Side-chain changes in a minibinder designed against a Streptomyces MmpS family membrane protein

Target, the MmpS family protein (possibly one domain of it): MSLQTRRRSRGTLYLALGGLAVACLGFGGGLWAKDHTVWFKRLRGGNAWFLTYQGGAVGGQGQATAVRYRFNPDSFQPVHHIARLGRTPLPWSAHALVNTGEVARVEVAPDAHTVATCRILLDDVRVVAEGRSPAPGRPAVCQVTTSSTPEKWPR

Starting binder, 67 residues: GVAKVYYPDDVYELEPTGDYAIYKFVRRGDNFYYEKTVFVDSEEEAEAYIDKYETEDTLFEYYPVNQ

In silico complex, binder last:
Amino acid sequence: MSLQTRRRSRGTLYLALGGLAVACLGFGGGLWAKDHTVWFKRLRGGNAWFLTYQGGAVGGQGQATAVRYRFNPDSFQPVHHIARLGRTPLPWSAHALVNTGEVARVEVAPDAHTVATCRILLDDVRVVAEGRSPAPGRPAVCQVTTSSTPEKWPR
Amino acid sequence: GVAKVYYPDDVYELEPTGDYAIYKFVRRGDNFYYEKTVFVDSEEEAEAYIDKYETEDTLFEYYPVNQ
Repeated sequence: MSLQTRRRSRGTLYLALGGLAVACLGFGGGLWAKDHTVWFKRLRGGNAWFLTYQGGAVGGQGQATAVRYRFNPDSFQPVHHIARLGRTPLPWSAHALVNTGEVARVEVAPDAHTVATCRILLDDVRVVAEGRSPAPGRPAVCQVTTSSTPEKWPR
Repeated sequence: GVAKVYYPDDVYELEPTGDYAIYKFVRRGDNFYYEKTVFVDSEEEAEAYIDKYETEDTLFEYYPVNQ
């Protein structure tokens, strides 16, 4: 099998992990321009969505022992990755790109005494999923299946 | 500034020896650099690997190889 069928360009790889580390801080502008171009190519469906994953704690502050979220490192490839963070102060957020038709998902696993919360935002403004630990120490899970019609995204 | 993460050009030429690939990156200065790929056979094994080896200076991600 040729690795070329699975190879991502260096610019695409940089963008994908830049989505993990960089998108939290300022990735929105570049993704906005790229998303608008891709959206017009798929006006009939769109290619990828700019999302923000958020984690929180009831009471305002807390710790997660792990955070996991899905993203697509390359909007032109149907491959998703799971970013896996260790111990993370809450509140927490990260930006991520998720392809149209894929599942956006975040899991916030808190300390034993913490009730975690999560949210998924589209374009930093619209809440498309919210969630809460069913009990202290249990993970909060938020997910949505994206599509070309964000007003109708199922949870 | 903003931390960047660097993949090597030829990491995708590795022959998979498992159903999941784990990418390990290590901090050097302000940025993260690819160190290695580890193959395992399940998400549970990927999580166990990350639990065992994570530090404040590592970054992990994983994915199923044949999706």

The binder's fourth strand lay along a target strand, with backbone hydrogen bonds from binder Phe60 to target Arg84 and from binder Tyr62 to target Ile82. Binder Glu47, Asp51 and Glu54 formed salt bridges with target Arg84, and Glu47 also paired with target Arg68. Further along, binder Glu61, Tyr63, Pro64 and Gln67 met a patch formed by target Phe71, Val79, His80 and His81.

Nothing was measured in the laboratory: all structures were computed, and each effect was judged from the modelled interface. Every change was made in the binder, and each mutant was compared with the best design up to that point, called the working design.

1. D9S+I50N+E61S greatly reduced predicted binding, and the starting binder remained the working design. Binder Asp9, in a loop, had made no consistent target contact, whereas helical Ile50 had rested against target Arg84, and Glu61 had touched target Phe71 and hydrogen-bonded to His81. The mutant could not be placed reliably on the target. Losing either set of contacts could have mattered, but the effects of the three changes could not be separated.

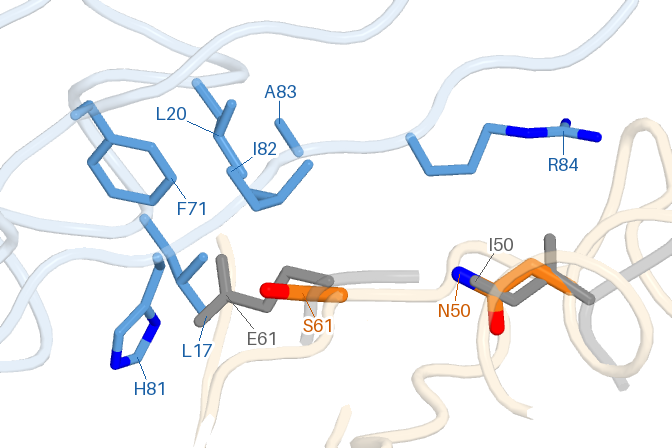
E61S and I50N, overlaid on the earlier pose near target Phe71, His81 and Arg84, with old side chains gray, new ones orange and target residues blue. These views use one predicted model apiece and draw its polar contacts as dashes; the discussion ignores those that don't recur across predictions.

2. E54L was expected to be a much stronger binder and became the working design. In the loop after the binder's helix, Glu54 had formed a salt bridge with target Arg84; leucine instead lay against Arg84, Leu85 and Gly86. The pose shifted, bringing binder Val2, Phe32 and Glu56 against target His95, Leu85 and Arg87, respectively, while some packing by binder Glu47, Tyr62 and Pro64 was lost. Nonpolar contact here, with the accompanying repositioning, was apparently worth more than an additional salt bridge to Arg84.

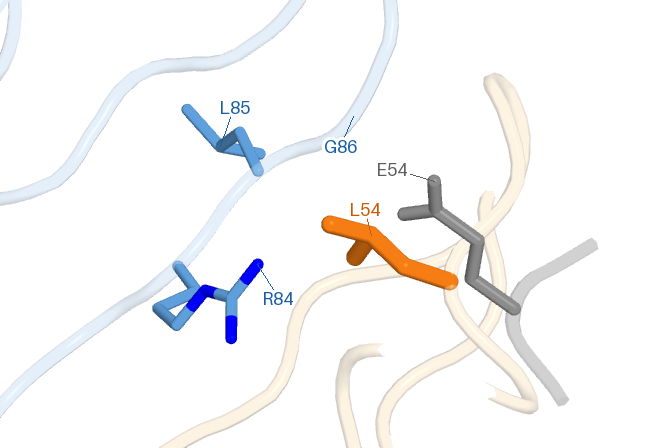
E54L beside target Arg84, Leu85 and Gly86.

3. With D30G, predicted binding was improved, and the change was carried forward. Neither aspartate nor glycine in this binder loop made lasting contact with the target, so the contacts did not explain the gain. Glycine tolerates backbone angles that other residues disfavor and may have suited the turn.

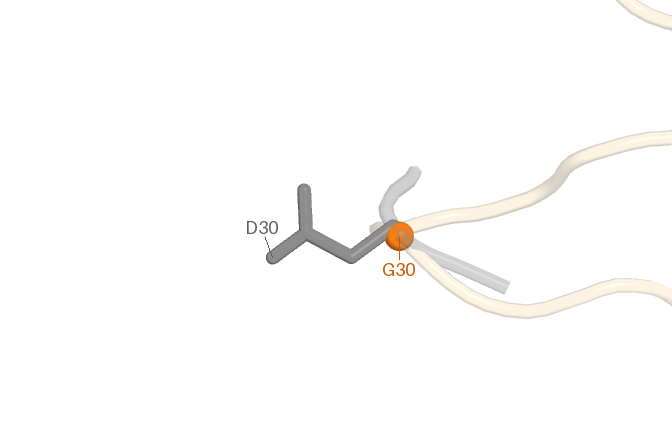
D30G, with no target residue near enough to be drawn.

4. E61S, now alone, was predicted to be deleterious and was not kept. Glu61, on the binder's fourth strand, had contacted target Phe71 and His81 and hydrogen-bonded to the latter. The shorter serine touched Phe71 and Ala83 but no longer reached His81. Binder Tyr7 and Tyr23 gained contacts with target Phe71 and His81, respectively, without making up the difference. Serine may have offered too little bulk or too little support for the strand.

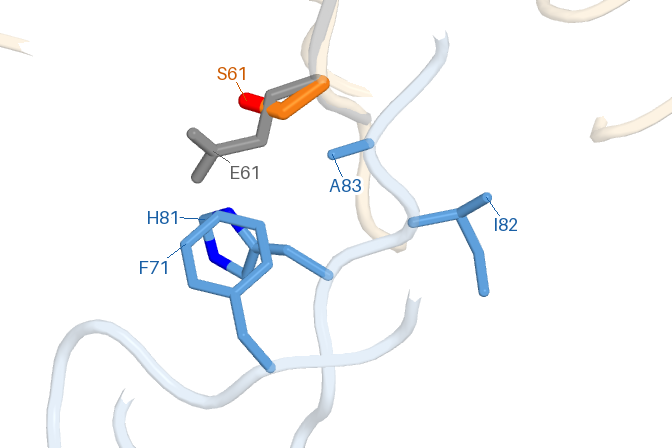
E61S near target Phe71, His81 and Ala83, with the old binder overlaid on the new pose.

5. F60D was expected to be a far weaker binder and was discarded. Binder Phe60 had paired with target Arg84 through its backbone, and the mutant had no dependable binding pose. Aspartate can make the same backbone bond in principle, so the loss probably arose indirectly, through removal of a ring that helped hold the binder's strand in place.

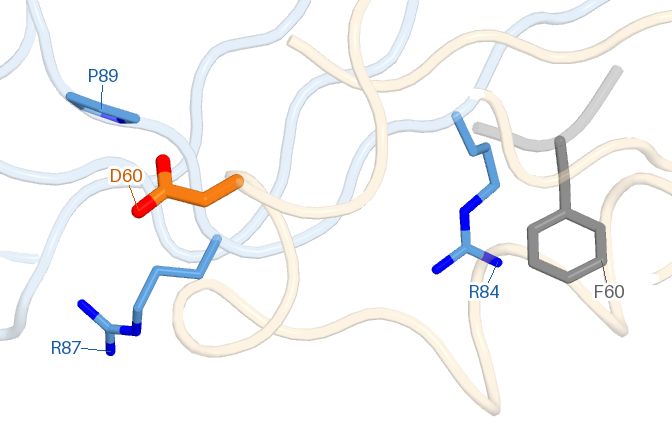
F60D overlaid on the earlier pose near target Arg84, Arg87 and Pro89.

6. F32I sharply reduced predicted binding, so phenylalanine stayed. On the binder's third strand, Phe32 had leaned against target Leu85. Isoleucine made no persistent target contact, and the binder adopted a different pose. Hydrophobicity alone was evidently insufficient; the reach and flat face of the ring may have been needed to meet Leu85.

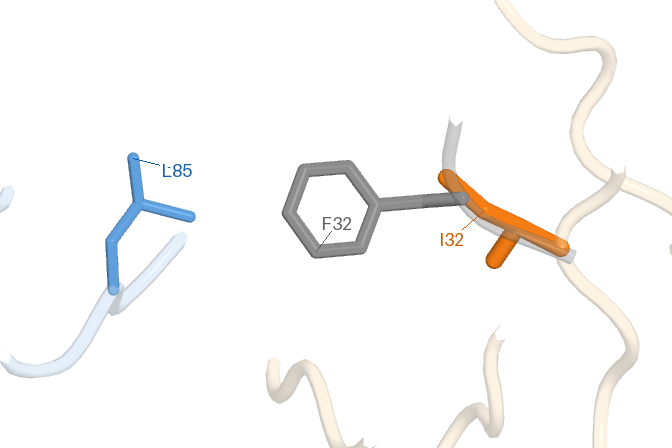
F32I next to target Leu85.

7. L54R was predicted to be strongly deleterious and was dropped. Binder Leu54 had covered target Arg84, Leu85 and Gly86, whereas the arginine mutant yielded no trustworthy complex. The change probably both removed a good nonpolar fit and placed a positive charge beside Arg84.

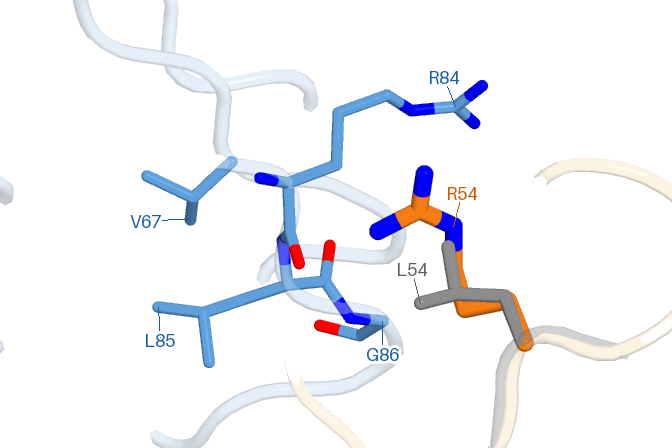
L54R overlaid on the earlier pose near target Arg84, Leu85 and Gly86.

8. Q67L left predicted binding essentially unchanged and was not adopted. In the working design, the binder's C-terminal Gln67 only grazed target Val79. Leucine made nonpolar contact with target Pro78 and Val79, but this brought no clear benefit, perhaps because a chain end is mobile and exposed.

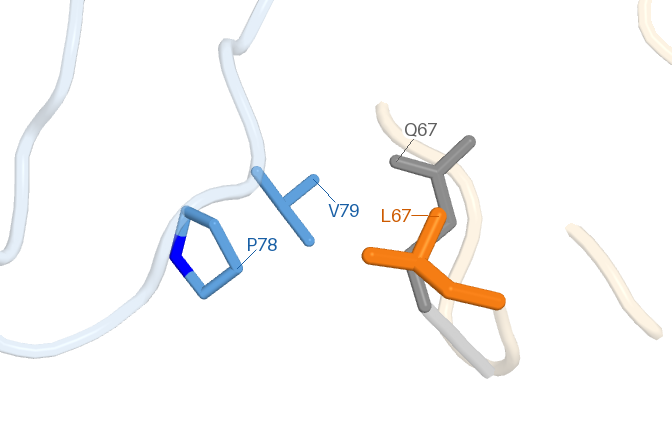
Q67L beside target Pro78 and Val79, with the old binder overlaid on the new pose.

9. L54D was expected to be a weaker binder, and leucine was retained. Aspartate restored a salt bridge from this binder position to target Arg84 and still touched Gly86, but it lost Leu85. As the pose shifted, binder Phe32 also left target Leu85, while binder Glu47 regained packing with target Arg68. Both acidic residues had thus fared worse than leucine, suggesting that contact around Leu85 outweighed charge pairing at position 54.

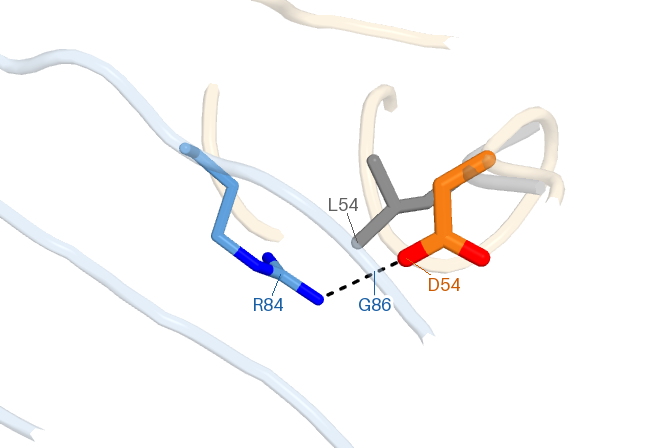
L54D near target Arg84 and Gly86, with the old binder overlaid on the new pose.

10. For E47Y, predicted binding was greatly reduced, and the change was rejected. From the binder's helix, Glu47 had formed salt bridges with both target Arg68 and Arg84. Tyrosine merely brushed Arg84. Its bulky ring was presumably unable to present a polar group where the two arginines could use it.

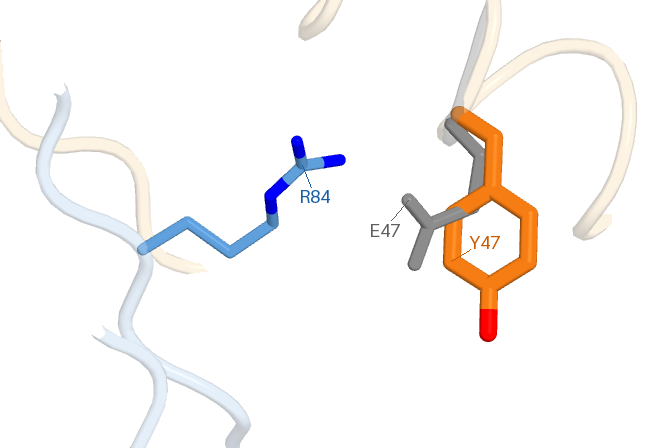
E47Y near target Arg84, with the old binder overlaid on the new pose.

11. E47K was predicted to be highly deleterious and was set aside. The salt bridges from binder Glu47 to target Arg68 and Arg84 disappeared, lysine's positive charge came close to Arg68, and the pose moved. Repulsion probably compounded the loss of a polar partner for the arginines.

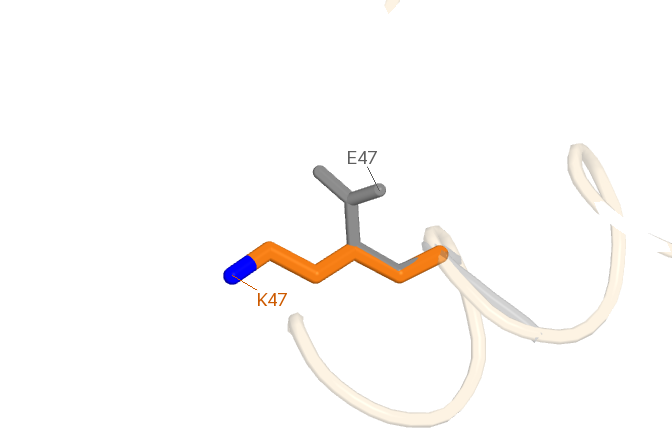
E47K, with the old binder overlaid on the new pose and no target residue near enough to be drawn.

12. V2Q+E47A+L59Y was expected to be a much weaker binder, and none of its changes was kept. Near the binder's N terminus, Val2 had contacted target Ser93, Ala94 and His95; glutamine kept the first two and hydrogen-bonded to the His95 backbone. On the fourth strand, Tyr59 preserved the contact of Leu59 with target Leu85 and added Ala83. Ala47, however, lost the salt bridges to both target arginines and scarcely reached Arg84. Binder Tyr62 gained a hydrogen bond to target Arg68, while binder Glu61 lost packing with target His81. The other results at position 47 made E47A the likeliest cause, although it was not isolated.

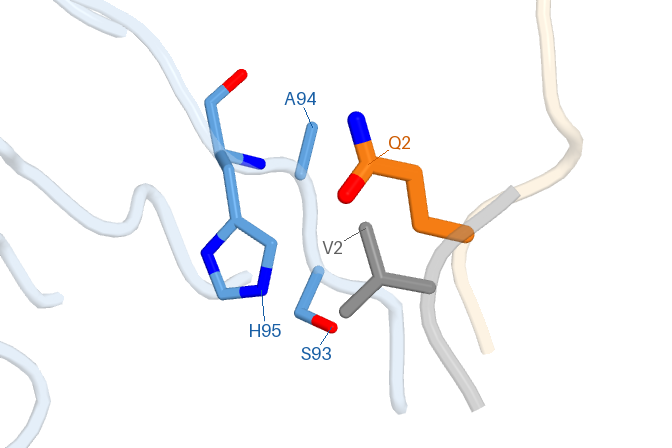
V2Q beside target Ser93, Ala94 and His95.

13. V2E+Y23I+P64K improved predicted binding and became the working design. Binder Glu2 gave up valine's contact with target Ser93, stayed against Ala94 and His95, and hydrogen-bonded to both the backbone and side chain of His95. Ile23, on the binder's second strand, was as marginal a neighbor of target His81 as tyrosine had been, and Lys64 lost proline's contact with target Val79. Elsewhere, binder Tyr12 gained a hydrogen bond to target His81, and binder Glu61 came against target Ala83. The new polar bonds offered a plausible explanation, but no single change could be credited.

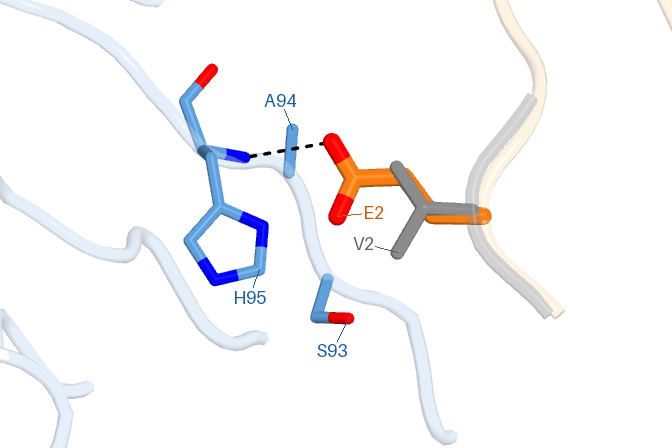
V2E beside target Ser93, Ala94 and His95, with the old binder overlaid on the new pose.

14. E2K+E47R+Q67K was predicted to be severely deleterious and was not taken further. Binder Glu2 had bonded to target His95, Glu47 to target Arg68 and Arg84, and Gln67, in this working design, to target His80. With all three made basic, no credible pose emerged. Adding positive charge opposite an arginine-rich surface was a likely cause, in keeping with E47K, although the individual contributions were unresolved.

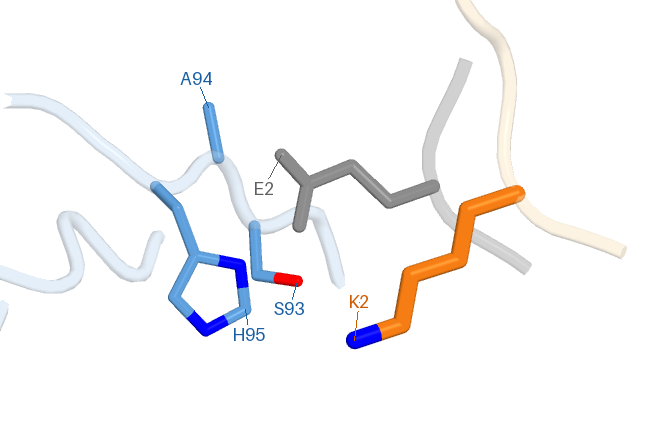
E2K overlaid on the earlier pose near target Ser93, Ala94 and His95.

15. E61T was predicted to be neutral, and glutamate was left in place. Threonine kept the contacts of binder Glu61 with target Phe71 and Ala83 but lost both packing and hydrogen bonding with His81. The bond from binder Tyr12 to His81 also disappeared. These bonds therefore seemed dispensable, and their loss alone was unlikely to explain E61S. Threonine's extra methyl group and preference for strands may account for the difference from serine, though the two were tested in different working designs.

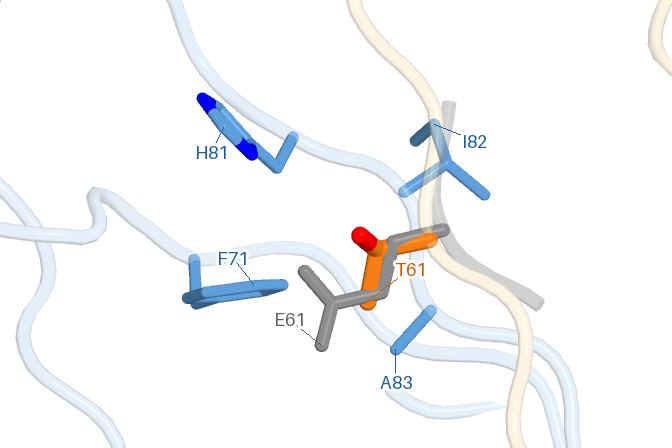
E61T near target Phe71, His81 and Ala83.

16. With Q67W, predicted binding was about the same, and the working design stood. Binder Gln67 had touched target Val79 and hydrogen-bonded to the backbone and side chain of His80, whereas tryptophan found no stable contact. As with Q67L, the result suggested that this terminal residue contributed little, even when its modelled bonds looked favorable.

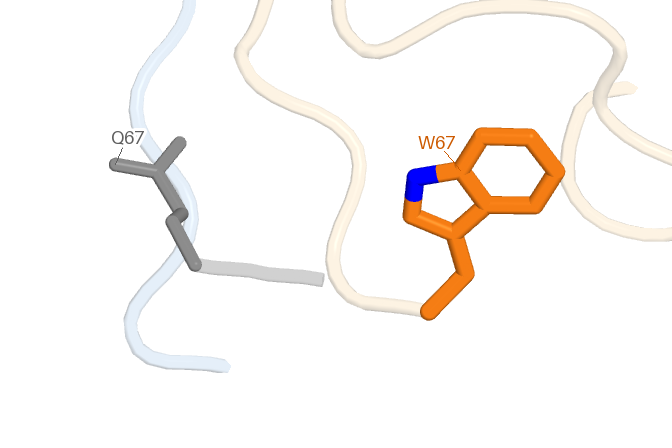
Q67W, with the old binder overlaid on the new pose and no target residue near enough to be drawn.

17. E47N had no appreciable effect on predicted binding and was not carried forward. Asparagine replaced the salt bridges of binder Glu47 with hydrogen bonds to target Arg68 and Arg84, including a backbone-mediated bond with Arg84. The pose shifted, binder Tyr62 gained a hydrogen bond to Arg68, and binder Leu54 lost contact with Arg84. A negative charge was therefore apparently not essential, provided that the residue could still bond to both arginines, which tyrosine, lysine and alanine had not done.

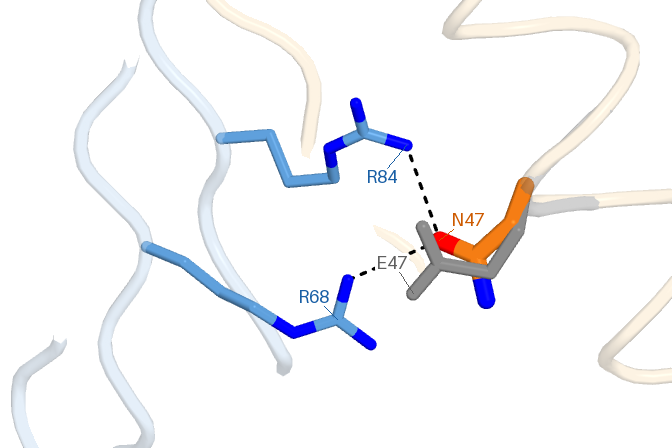
E47N near target Arg68 and Arg84, with the old binder overlaid on the new pose.

18. F60A was expected to be a far weaker binder and was rejected. The backbone of binder Phe60 had hydrogen-bonded to target Arg84, but the alanine mutant could not be positioned with any certainty. Because alanine adds no charge, the result pointed to loss of the large side chain as the problem it shared with F60D.

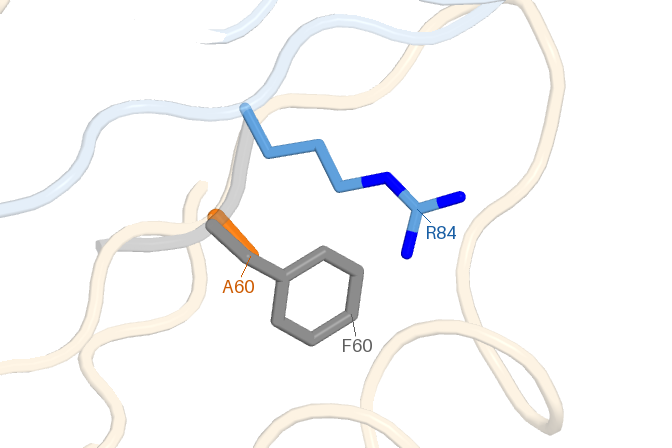
F60A near target Arg84.

19. F60S reduced predicted binding by a wide margin, and Phe60 was retained. Again no reliable complex was obtained in place of the one in which this binder residue paired with target Arg84. Acidic, nonpolar and neutral polar replacements, all small, had given the same result, consistent with a structural role for the ring in supporting the pairing strand.

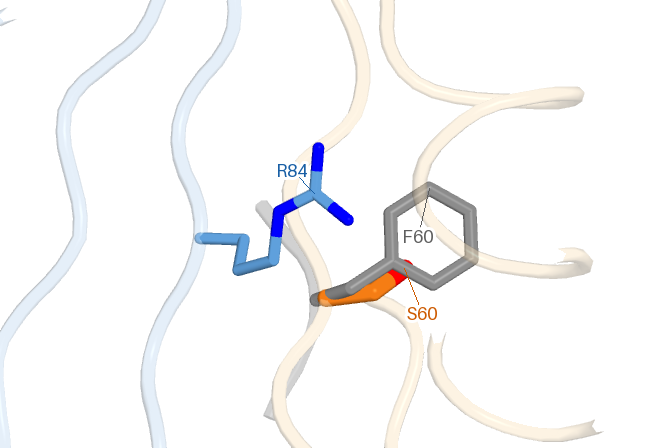
F60S overlaid on the earlier pose near target Arg84.

The best design overall was mutant 13, which carried V2E+Y23I+D30G+E54L+P64K. It was expected to be a much stronger binder than the starting design, and its interface was predicted with confidence.

Final binder: GEAKVYYPDDVYELEPTGDYAIIKFVRRGGNFYYEKTVFVDSEEEAEAYIDKYLTEDTLFEYYKVNQ

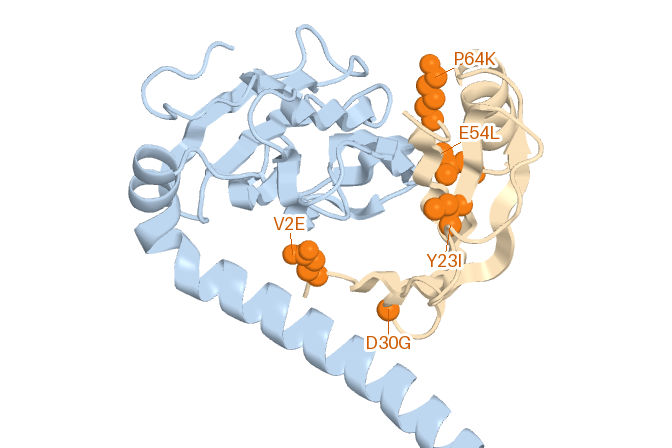
The whole final complex, with the target pale blue, the binder pale orange and the side chains that differ from the start shown as orange spheres.

Against this target, the predictions favored a binder strand paired with the backbone of target Ile82 and Arg84 through binder Tyr62 and Phe60, with the large ring at position 60 preserved. Around target Leu85 they favored nonpolar side chains: leucine at binder position 54 and phenylalanine at 32, alongside Leu59. Target Arg68 and Arg84 were best met by a hydrogen-bond acceptor at binder position 47, either glutamate or asparagine, with Ile50 and Asp51 also present against Arg84. Binder position 61, facing target Phe71 and Ala83, accepted glutamate or threonine. Glu2 beside target His95 was favored only as part of a combination, and Gly30 helped without touching the target, while position 67 tolerated varied side chains.

The predictions disfavored positive charge at binder positions 47 and 54, tyrosine at 47, acidic residues in place of Leu54, isoleucine at 32, serine at 61 and small residues at 60.